# A nanobody against an HPr-rel-A system PqqD family protein

The target was an HPr-rel-A system PqqD family protein from the Terrabacteria group.

Target sequence: MSLFQLVEHAVFDTTDGDGVLLDGLSGYYFHLNPVATRMLEAALCYPTLDEVVARLHDAIEADDATLRDGVSLLQAQLRVHHLLVNEKGTAIS

Starting nanobody, numbered sequentially like the target: QVQLVETGGGLVQPGGSLRLSCTASGFISDDKKITWYRQAPGKQRELVAVIYPFGMLTNYTDSVRGRFTISRDNTKNMVYLQMNSLKPEDTAVYYCNVKDSGSWGQGTQVTVSS

In silico complex, binder last:
């Protein structure tokens, strides 16, 4: 399992470089800045924060603590907008 | 109490660009949502662009998407709206607003005229 998991109705697209998240239920678009785009790409592909941070060092010049804090902030923001699967394992939604 | 001042408006030809600035008299916390609105004469104030807490996510009304970019510089306590490919229908007074501020500034006039 990847570190982040998007809800079924969310679509992440990086075709134009910077990421866009479409919430298929609300119809809202969220534009991600370049750093957030790289963080989400890595968090959707790798299962642990250590692996995500290791991948981010290929793309972002920052120390481990800064990268970890950024990924944590991104997670919190995506949760506020209900775009991530609940980490407590919500049974059906 | 935080006072907001919008600057950078002016007269520009269609297809031109302007950069609006929003400055605050006090600190704006990173955890505050900041929104640009605009109001044309005789119309209701409408949302233009949003930058969400910590600056990772933004959103725009459909009519400006791809042309306008909201950003913030926390070191300067500044919020910007970069407006490219301006059209006559973008003519309005533009206002910035910080969540929970409770008041509006005077705004800055943008006029796009051929």
């Amino acid at each position: 399992m990847s570190l982040f998991q998007l809800v079924e109705h969310a679509v992440f697209d990086t075709t134009d470089g910077d990421g866009v998240l479409l919430d298929g239920l609300s119809g809202y678009y969220f534009h991600l800045n370049p750093v957030a785009t790289r963080m989400l790409e890595a968090a959707l592909c790798y299962p642990t924060l250590d692996e995500v941070v290791a991948r981010l060092h290929d793309a972002i010049e920052a120390d481990d603590a800064t990268l970890r804090d950024g990924v944590s902030l991104l997670q919190a923001q995506l949760r506020v907008h209900h775009l991530l699967v609940n980490e407590k394992g919500t049974a059906i939604s | 109490q935080v006072q907001l001042v919008e600057t950078g408006g002016g007269l520009v030809q269609p297809g031109g660009s302007l950069r609006l600035s929003c400055t605050a008299s006090g600190f704006i916390s990173d955890d505050k949502k900041i929104t640009w609105y605009r109001q044309a004469p005789g119309k209701q104030r409408e949302l233009v662009a949003v930058i969400y807490p910590f600056g990772m996510l933004t959103n725009y009304t459909d009519s400006v998407r791809g042309r306008f970019t909201i950003s913030r510089d926390n070191t300067k306590n500044m919020v910007y709206l970069q407006m490219n490919s301006l059209k006559p229908e973008d003519t309005a007074v533009y206002y910035c607003n910080v969540k929970d501020s409770g008041s509006w500034g005077q705004g800055t006039q943008v006029t796009v005229s051929s």

All structures and changes in binding described here were computed, not measured.

## 1. M56L and N59M

In the binder's CDR2, M56 lay against target helix residues A36, G70, L73 and L74, while N59 hydrogen-bonded to the backbone of target Y29. Together, M56L and N59M were predicted to improve binding, and this variant replaced the starting design as the reference.

L56 retained target A36 and L73 and a backbone bond with N33, while M59 covered Y28, F30 and H81. Binder Y60 now paired with the Y29 backbone. Covering aromatic rings with methionine may have helped, though neither swap was tested alone.

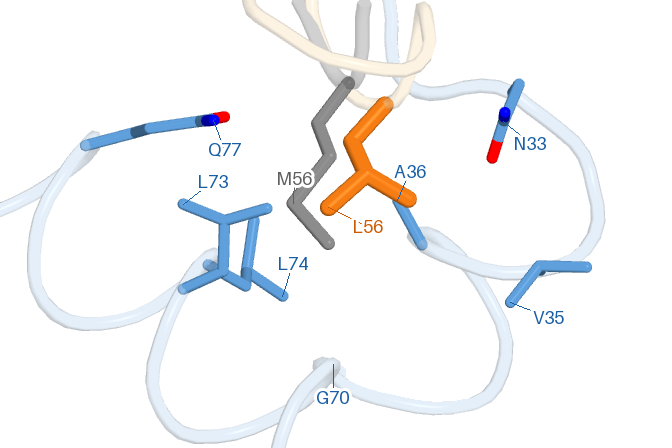
M56L near target N33, A36, L73 and L74, with the old side chain gray, the new one orange and target residues blue. Throughout, dashed lines are the polar contacts of just the one model drawn; the text counts only contacts that most of the models share.

## 2. L56Q

Binder L56 touched target A36 and L73. L56Q left the predicted hold on the target looser than the reference's.

Glutamine kept those neighbors and hydrogen-bonded to the backbones of target G70 and L74. The new bonds presumably did not repay the cost of removing an amide from water into a largely nonpolar site.

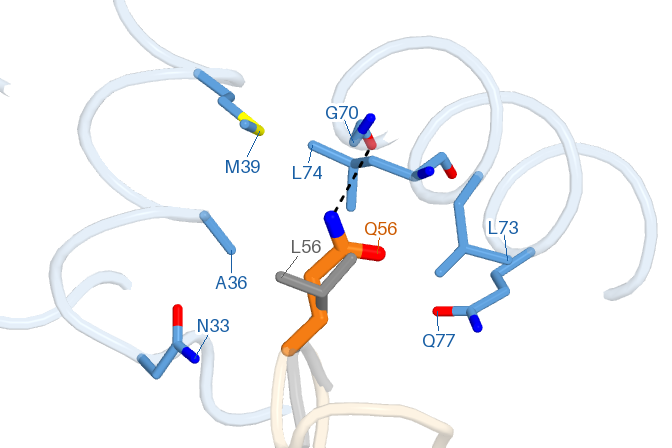
L56Q near target A36, G70, L73 and L74.

## 3. F54L

F54 in CDR2 rested on target L73. F54L amounted to a neutral change in predicted binding and was not kept.

Leucine made the same contact, suggesting that it did not require an aromatic ring.

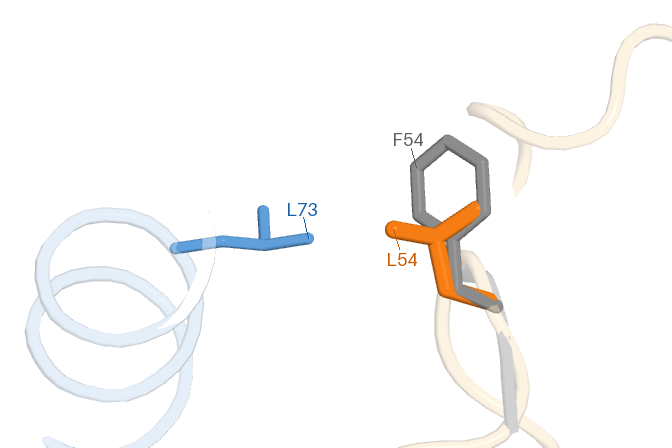
F54L beside target L73.

## 4. Y52W and G55S

Binder Y52 touched target Q77 and hydrogen-bonded to H81, while the backbone of G55 bonded to target N33. Y52W with G55S was expected to impair binding.

The N33 bond survived. Tryptophan reached target V80 but lost the bond to H81, and binder L57 left F30 for L74. The larger ring may have disturbed the loop's seating, although serine could share the blame.

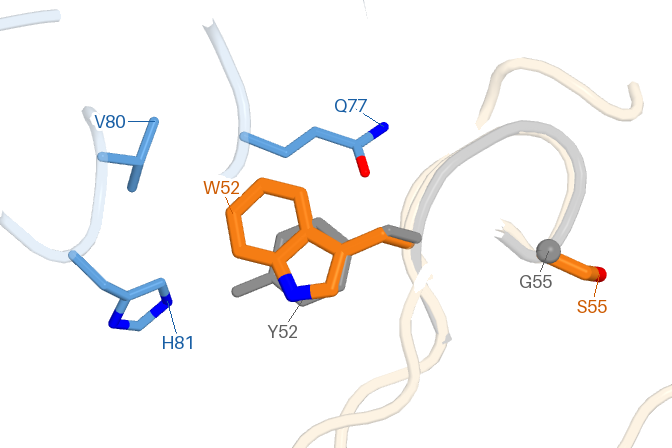
Y52W and G55S, with target Q77, V80 and H81.

## 5. G55Y and L57M

Binder G55 offered only its backbone to target N33, whereas L57 nestled among target F30, L32 and L78. G55Y with L57M tightened the modelled hold, making this variant the reference.

M57 kept leucine's partners and added Q77, while Y55 still made only the backbone bond. Flexible methionine may have fitted better between the target's strand and helix, but its contribution was not isolated.

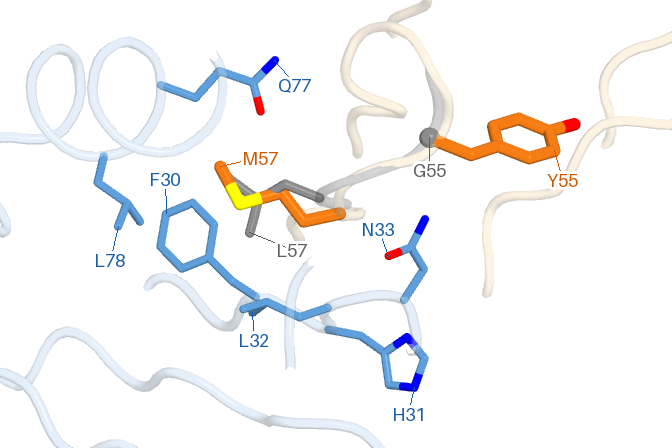
L57M and G55Y, with target F30, L32, N33, Q77 and L78.

## 6. T58N and M59F

Binder T58 paired backbone to backbone with target H31, and M59 lay on Y28 and F30. The predicted result of T58N with M59F was a severe setback.

No reliable binding geometry emerged, so contacts could not explain it. Losing threonine's preference for strand conformations or introducing a rigid ring might each have upset the pairing.

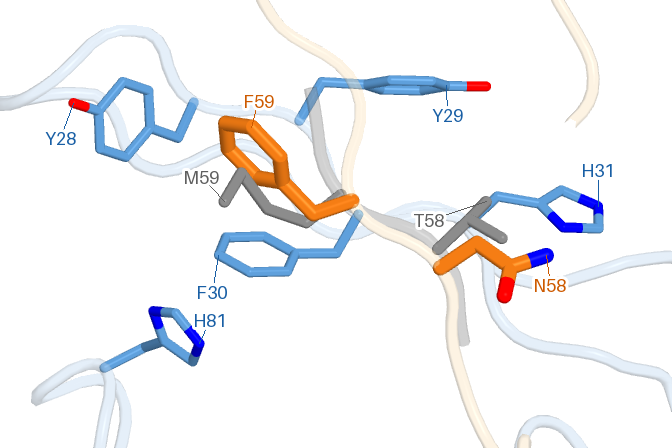
M59F and T58N, with target Y28, F30 and H31.

## 7. D100G

D100 in CDR3 had no persistent contact with the target. D100G was predicted to make no difference to binding, and the reference stood.

Glycine made no lasting contact either, consistent with a position outside the interface.

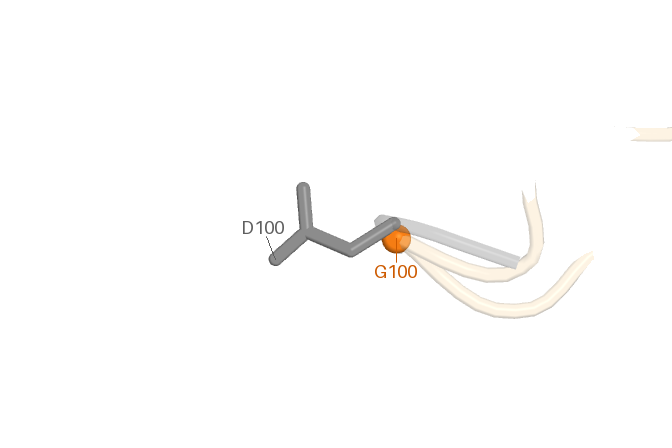
D100G, with no target residue close enough to draw.

## 8. Y55S and M59N

Binder Y55 bonded through its backbone to target N33, and M59 covered Y28 and F30. Y55S with M59N left the predicted grip much looser.

S55 preserved its bond, but N59 only grazed target Y28 and Y29. Binder Y60 lost its pairing with Y29, and Y52 its bond to H81. Poorer coverage of the target's strand was a plausible cause, though the two swaps could not be separated.

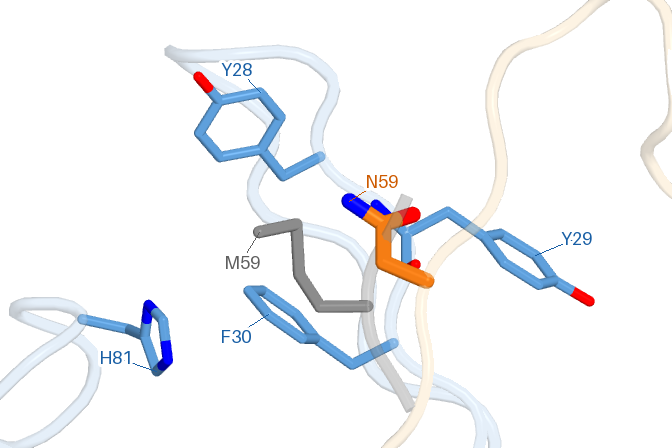
M59N near target Y28, Y29 and F30.

## 9. Y55K and M59S

This variant altered the same binder residues, Y55 beside target N33 and M59 on Y28 and F30. Y55K with M59S was computed to be a neutral change and was not carried forward.

K55 kept the backbone bond. S59 touched both target rings and hydrogen-bonded to Y28, which binder L47 now also reached. These contacts may have compensated for losing methionine, so a large nonpolar side chain was apparently not the only option.

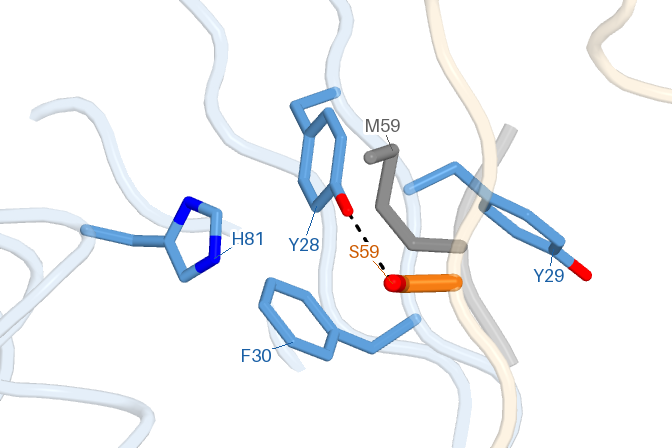
M59S near target Y28 and F30.

## 10. Y52L

Binder Y52 leaned on target Q77 and H81, hydrogen-bonding to the latter. Y52L was predicted to strengthen binding, and the variant became the reference.

Leucine gave up that bond but settled against target F30 and H81. The backbone of binder P53 bonded to Q77, M59 regained H81, and R65 reached target L22. A smaller nonpolar side chain seemingly let the surrounding residues fit better.

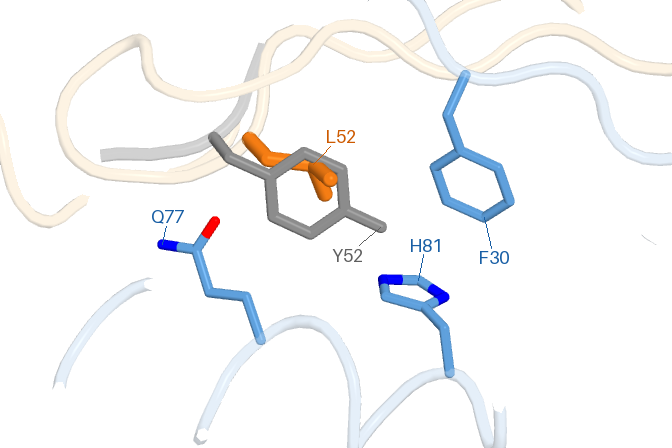
Y52L among target F30, Q77 and H81.

## 11. L52I

Binder L52 contacted target F30 and H81. L52I greatly loosened the modelled hold.

Isoleucine touched Q77 instead of F30, and binder P53 lost its bond to Q77. Since the two side chains are isomers, shape was the likely cause: isoleucine branches closer to the backbone.

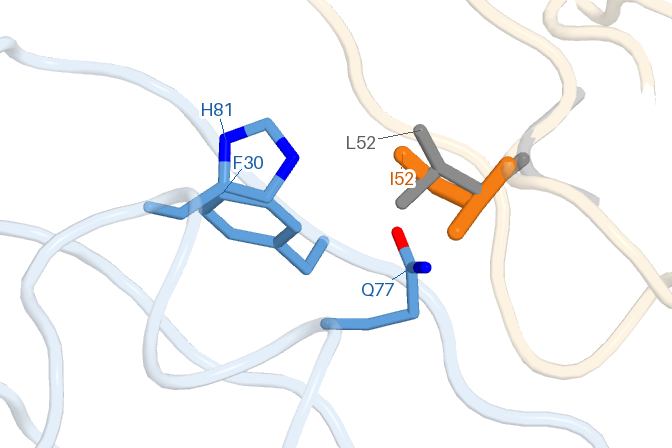
L52I among target F30, Q77 and H81.

## 12. F54Y and M57S

Binder F54 touched target L73, while M57 sat among F30, L32, L74, Q77 and L78. In the predictions, F54Y with M57S was a major setback.

Y54 kept L73 and added Q77. S57 bonded to the target's H31 backbone but lost methionine's packing, and binder Y55 took over the N33 backbone pairing from L56. Emptying the nonpolar pocket was the likelier cause, though an effect of tyrosine could not be excluded.

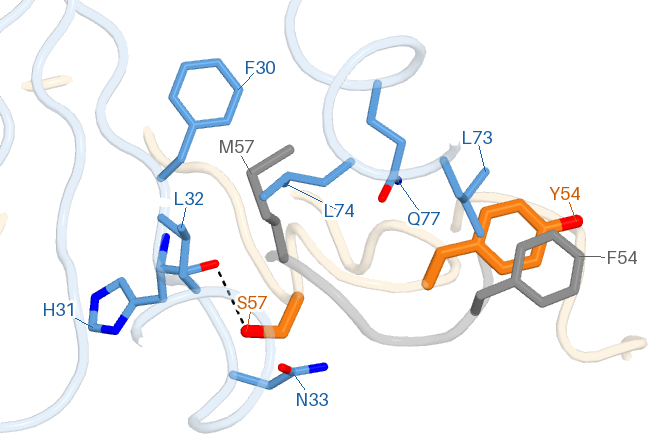
M57S and F54Y, with target F30, H31, L32, L73 and L74.

## 13. L56S and T58V

Binder L56 lay against target A36, L73 and L74, and T58 paired with the H31 backbone. L56S with T58V was expected to weaken binding a great deal.

V58 kept the pairing and also rested on H31. S56 hydrogen-bonded to target Q77 but abandoned leucine's nonpolar partners. That loss echoed the polar L56Q swap and may have dominated, although valine was never tested alone.

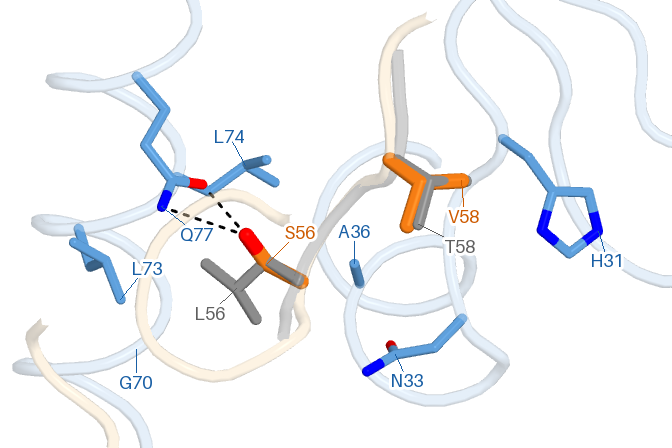
L56S and T58V, with target H31, A36, L73, L74 and Q77.

## 14. L52N and L56Y

Binder L52 touched target F30 and H81, and L56 touched A36, L73 and L74. L52N with L56Y left the computed hold far looser than the reference's.

N52 hydrogen-bonded to H81 but lost F30, while Y56 extended to target M39 and G70. Added polarity at 52, crowding at 56, or both could have outweighed the new contacts.

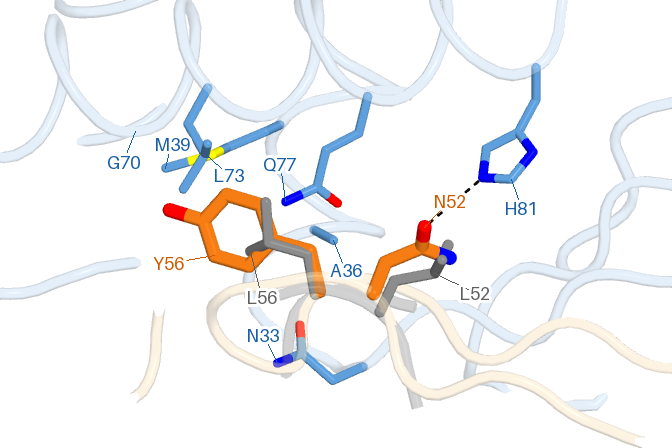
L56Y and L52N, with target A36, M39, G70, L73 and H81.

## 15. Y55G and M59N

Binder Y55 made its backbone bond to target N33, and M59 spanned Y28, F30 and H81. Restoring the starting residues through Y55G and M59N was a large predicted setback.

The complex could not be modelled with confidence, leaving no contacts to interpret. Variant 8 also carried M59N, which cast suspicion on asparagine, but both variants removed Y55 too.

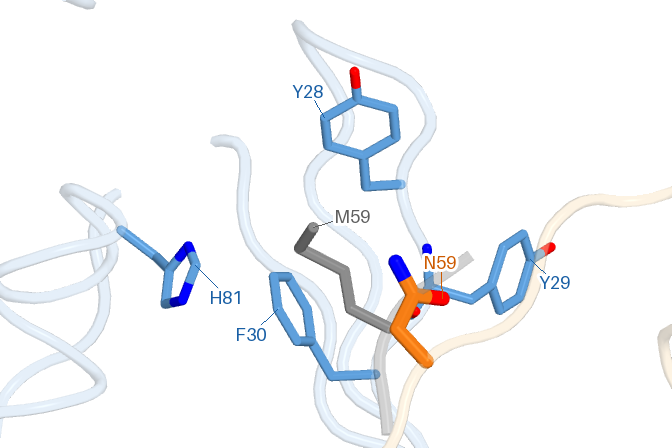
M59N near target Y28, F30 and H81.

## 16. M59T

Binder M59 bridged target Y28, F30 and H81. M59T alone was predicted to impair binding severely.

No dependable bound arrangement was found. Small size seemed an incomplete explanation, because serine had been tolerated alongside Y55K in an earlier variant. Threonine's branch next to the backbone may have fitted poorly.

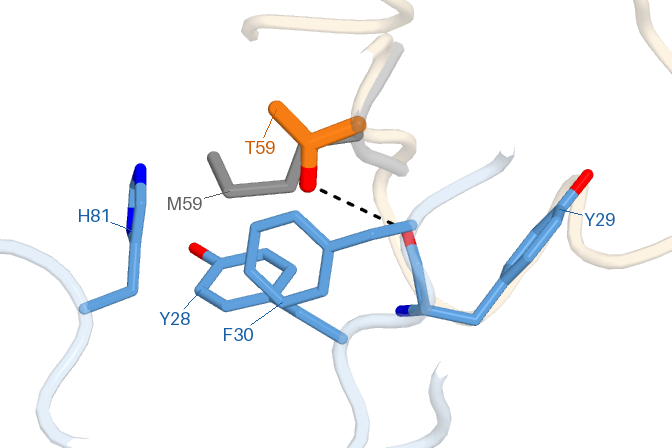
M59T near target Y28, F30 and H81.

## 17. D31L

Binder D31, in CDR1, made no lasting contact with the target. D31L left the predicted hold looser, and the reference was retained.

Leucine did not engage the target either, so the contacts did not explain the decline.

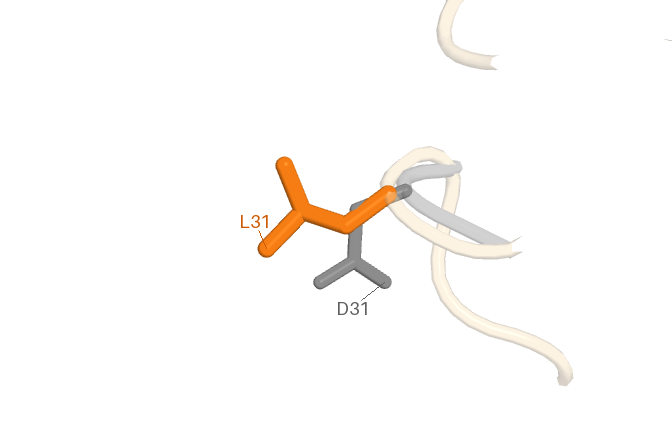
D31L, with no target residue near enough to show.

## The final design and the target's preferences

The best design was variant 10, carrying Y52L, G55Y, M56L, L57M and N59M. Its interface was modelled confidently, and it was predicted to bind far better than the starting nanobody.

Final sequence: QVQLVETGGGLVQPGGSLRLSCTASGFISDDKKITWYRQAPGKQRELVAVILPFYLMTMYTDSVRGRFTISRDNTKNMVYLQMNSLKPEDTAVYYCNVKDSGSWGQGTQVTVSS

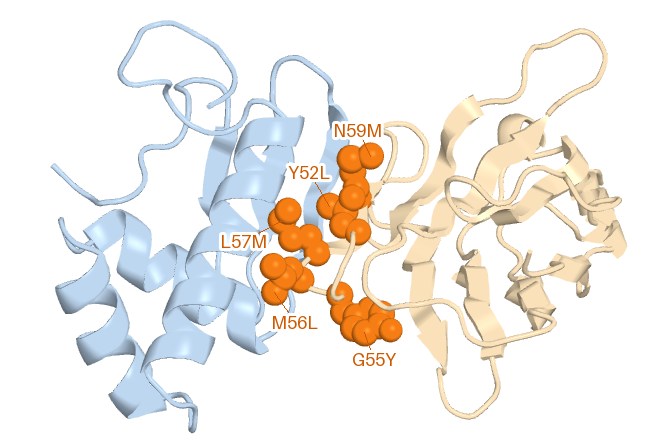
The final complex, with the target pale blue, the binder pale orange and side chains that differ from the start as orange spheres.

CDR2 and the adjoining framework carried the interface. The backbones of binder L56, T58 and Y60 paired with target N33, H31 and Y29, while those of P53 and Y55 bonded to Q77 and N33. Binder D62 and R65 bordered the site at target G27, L22 and Y29.

Around this backbone pairing, the predictions favored medium-sized nonpolar side chains: leucine at binder position 52 against target F30 and H81, leucine at 56 against A36, L73 and L74, and methionine at 57 between the target's strand and helix. At 59 they favored methionine across Y28, F30 and H81, with serine tolerated in one pairing. Position 54 accepted phenylalanine or leucine, and 55 showed no clear side-chain requirement.

The predictions argued against isoleucine at 52, glutamine at 56 and threonine at 59. Evidence from paired swaps also discouraged tryptophan or asparagine at 52, serine or tyrosine at 56, serine at 57, and phenylalanine or asparagine at 59. Overall, the predictions favored well-shaped nonpolar packing over extra bulk or additional side-chain hydrogen bonds.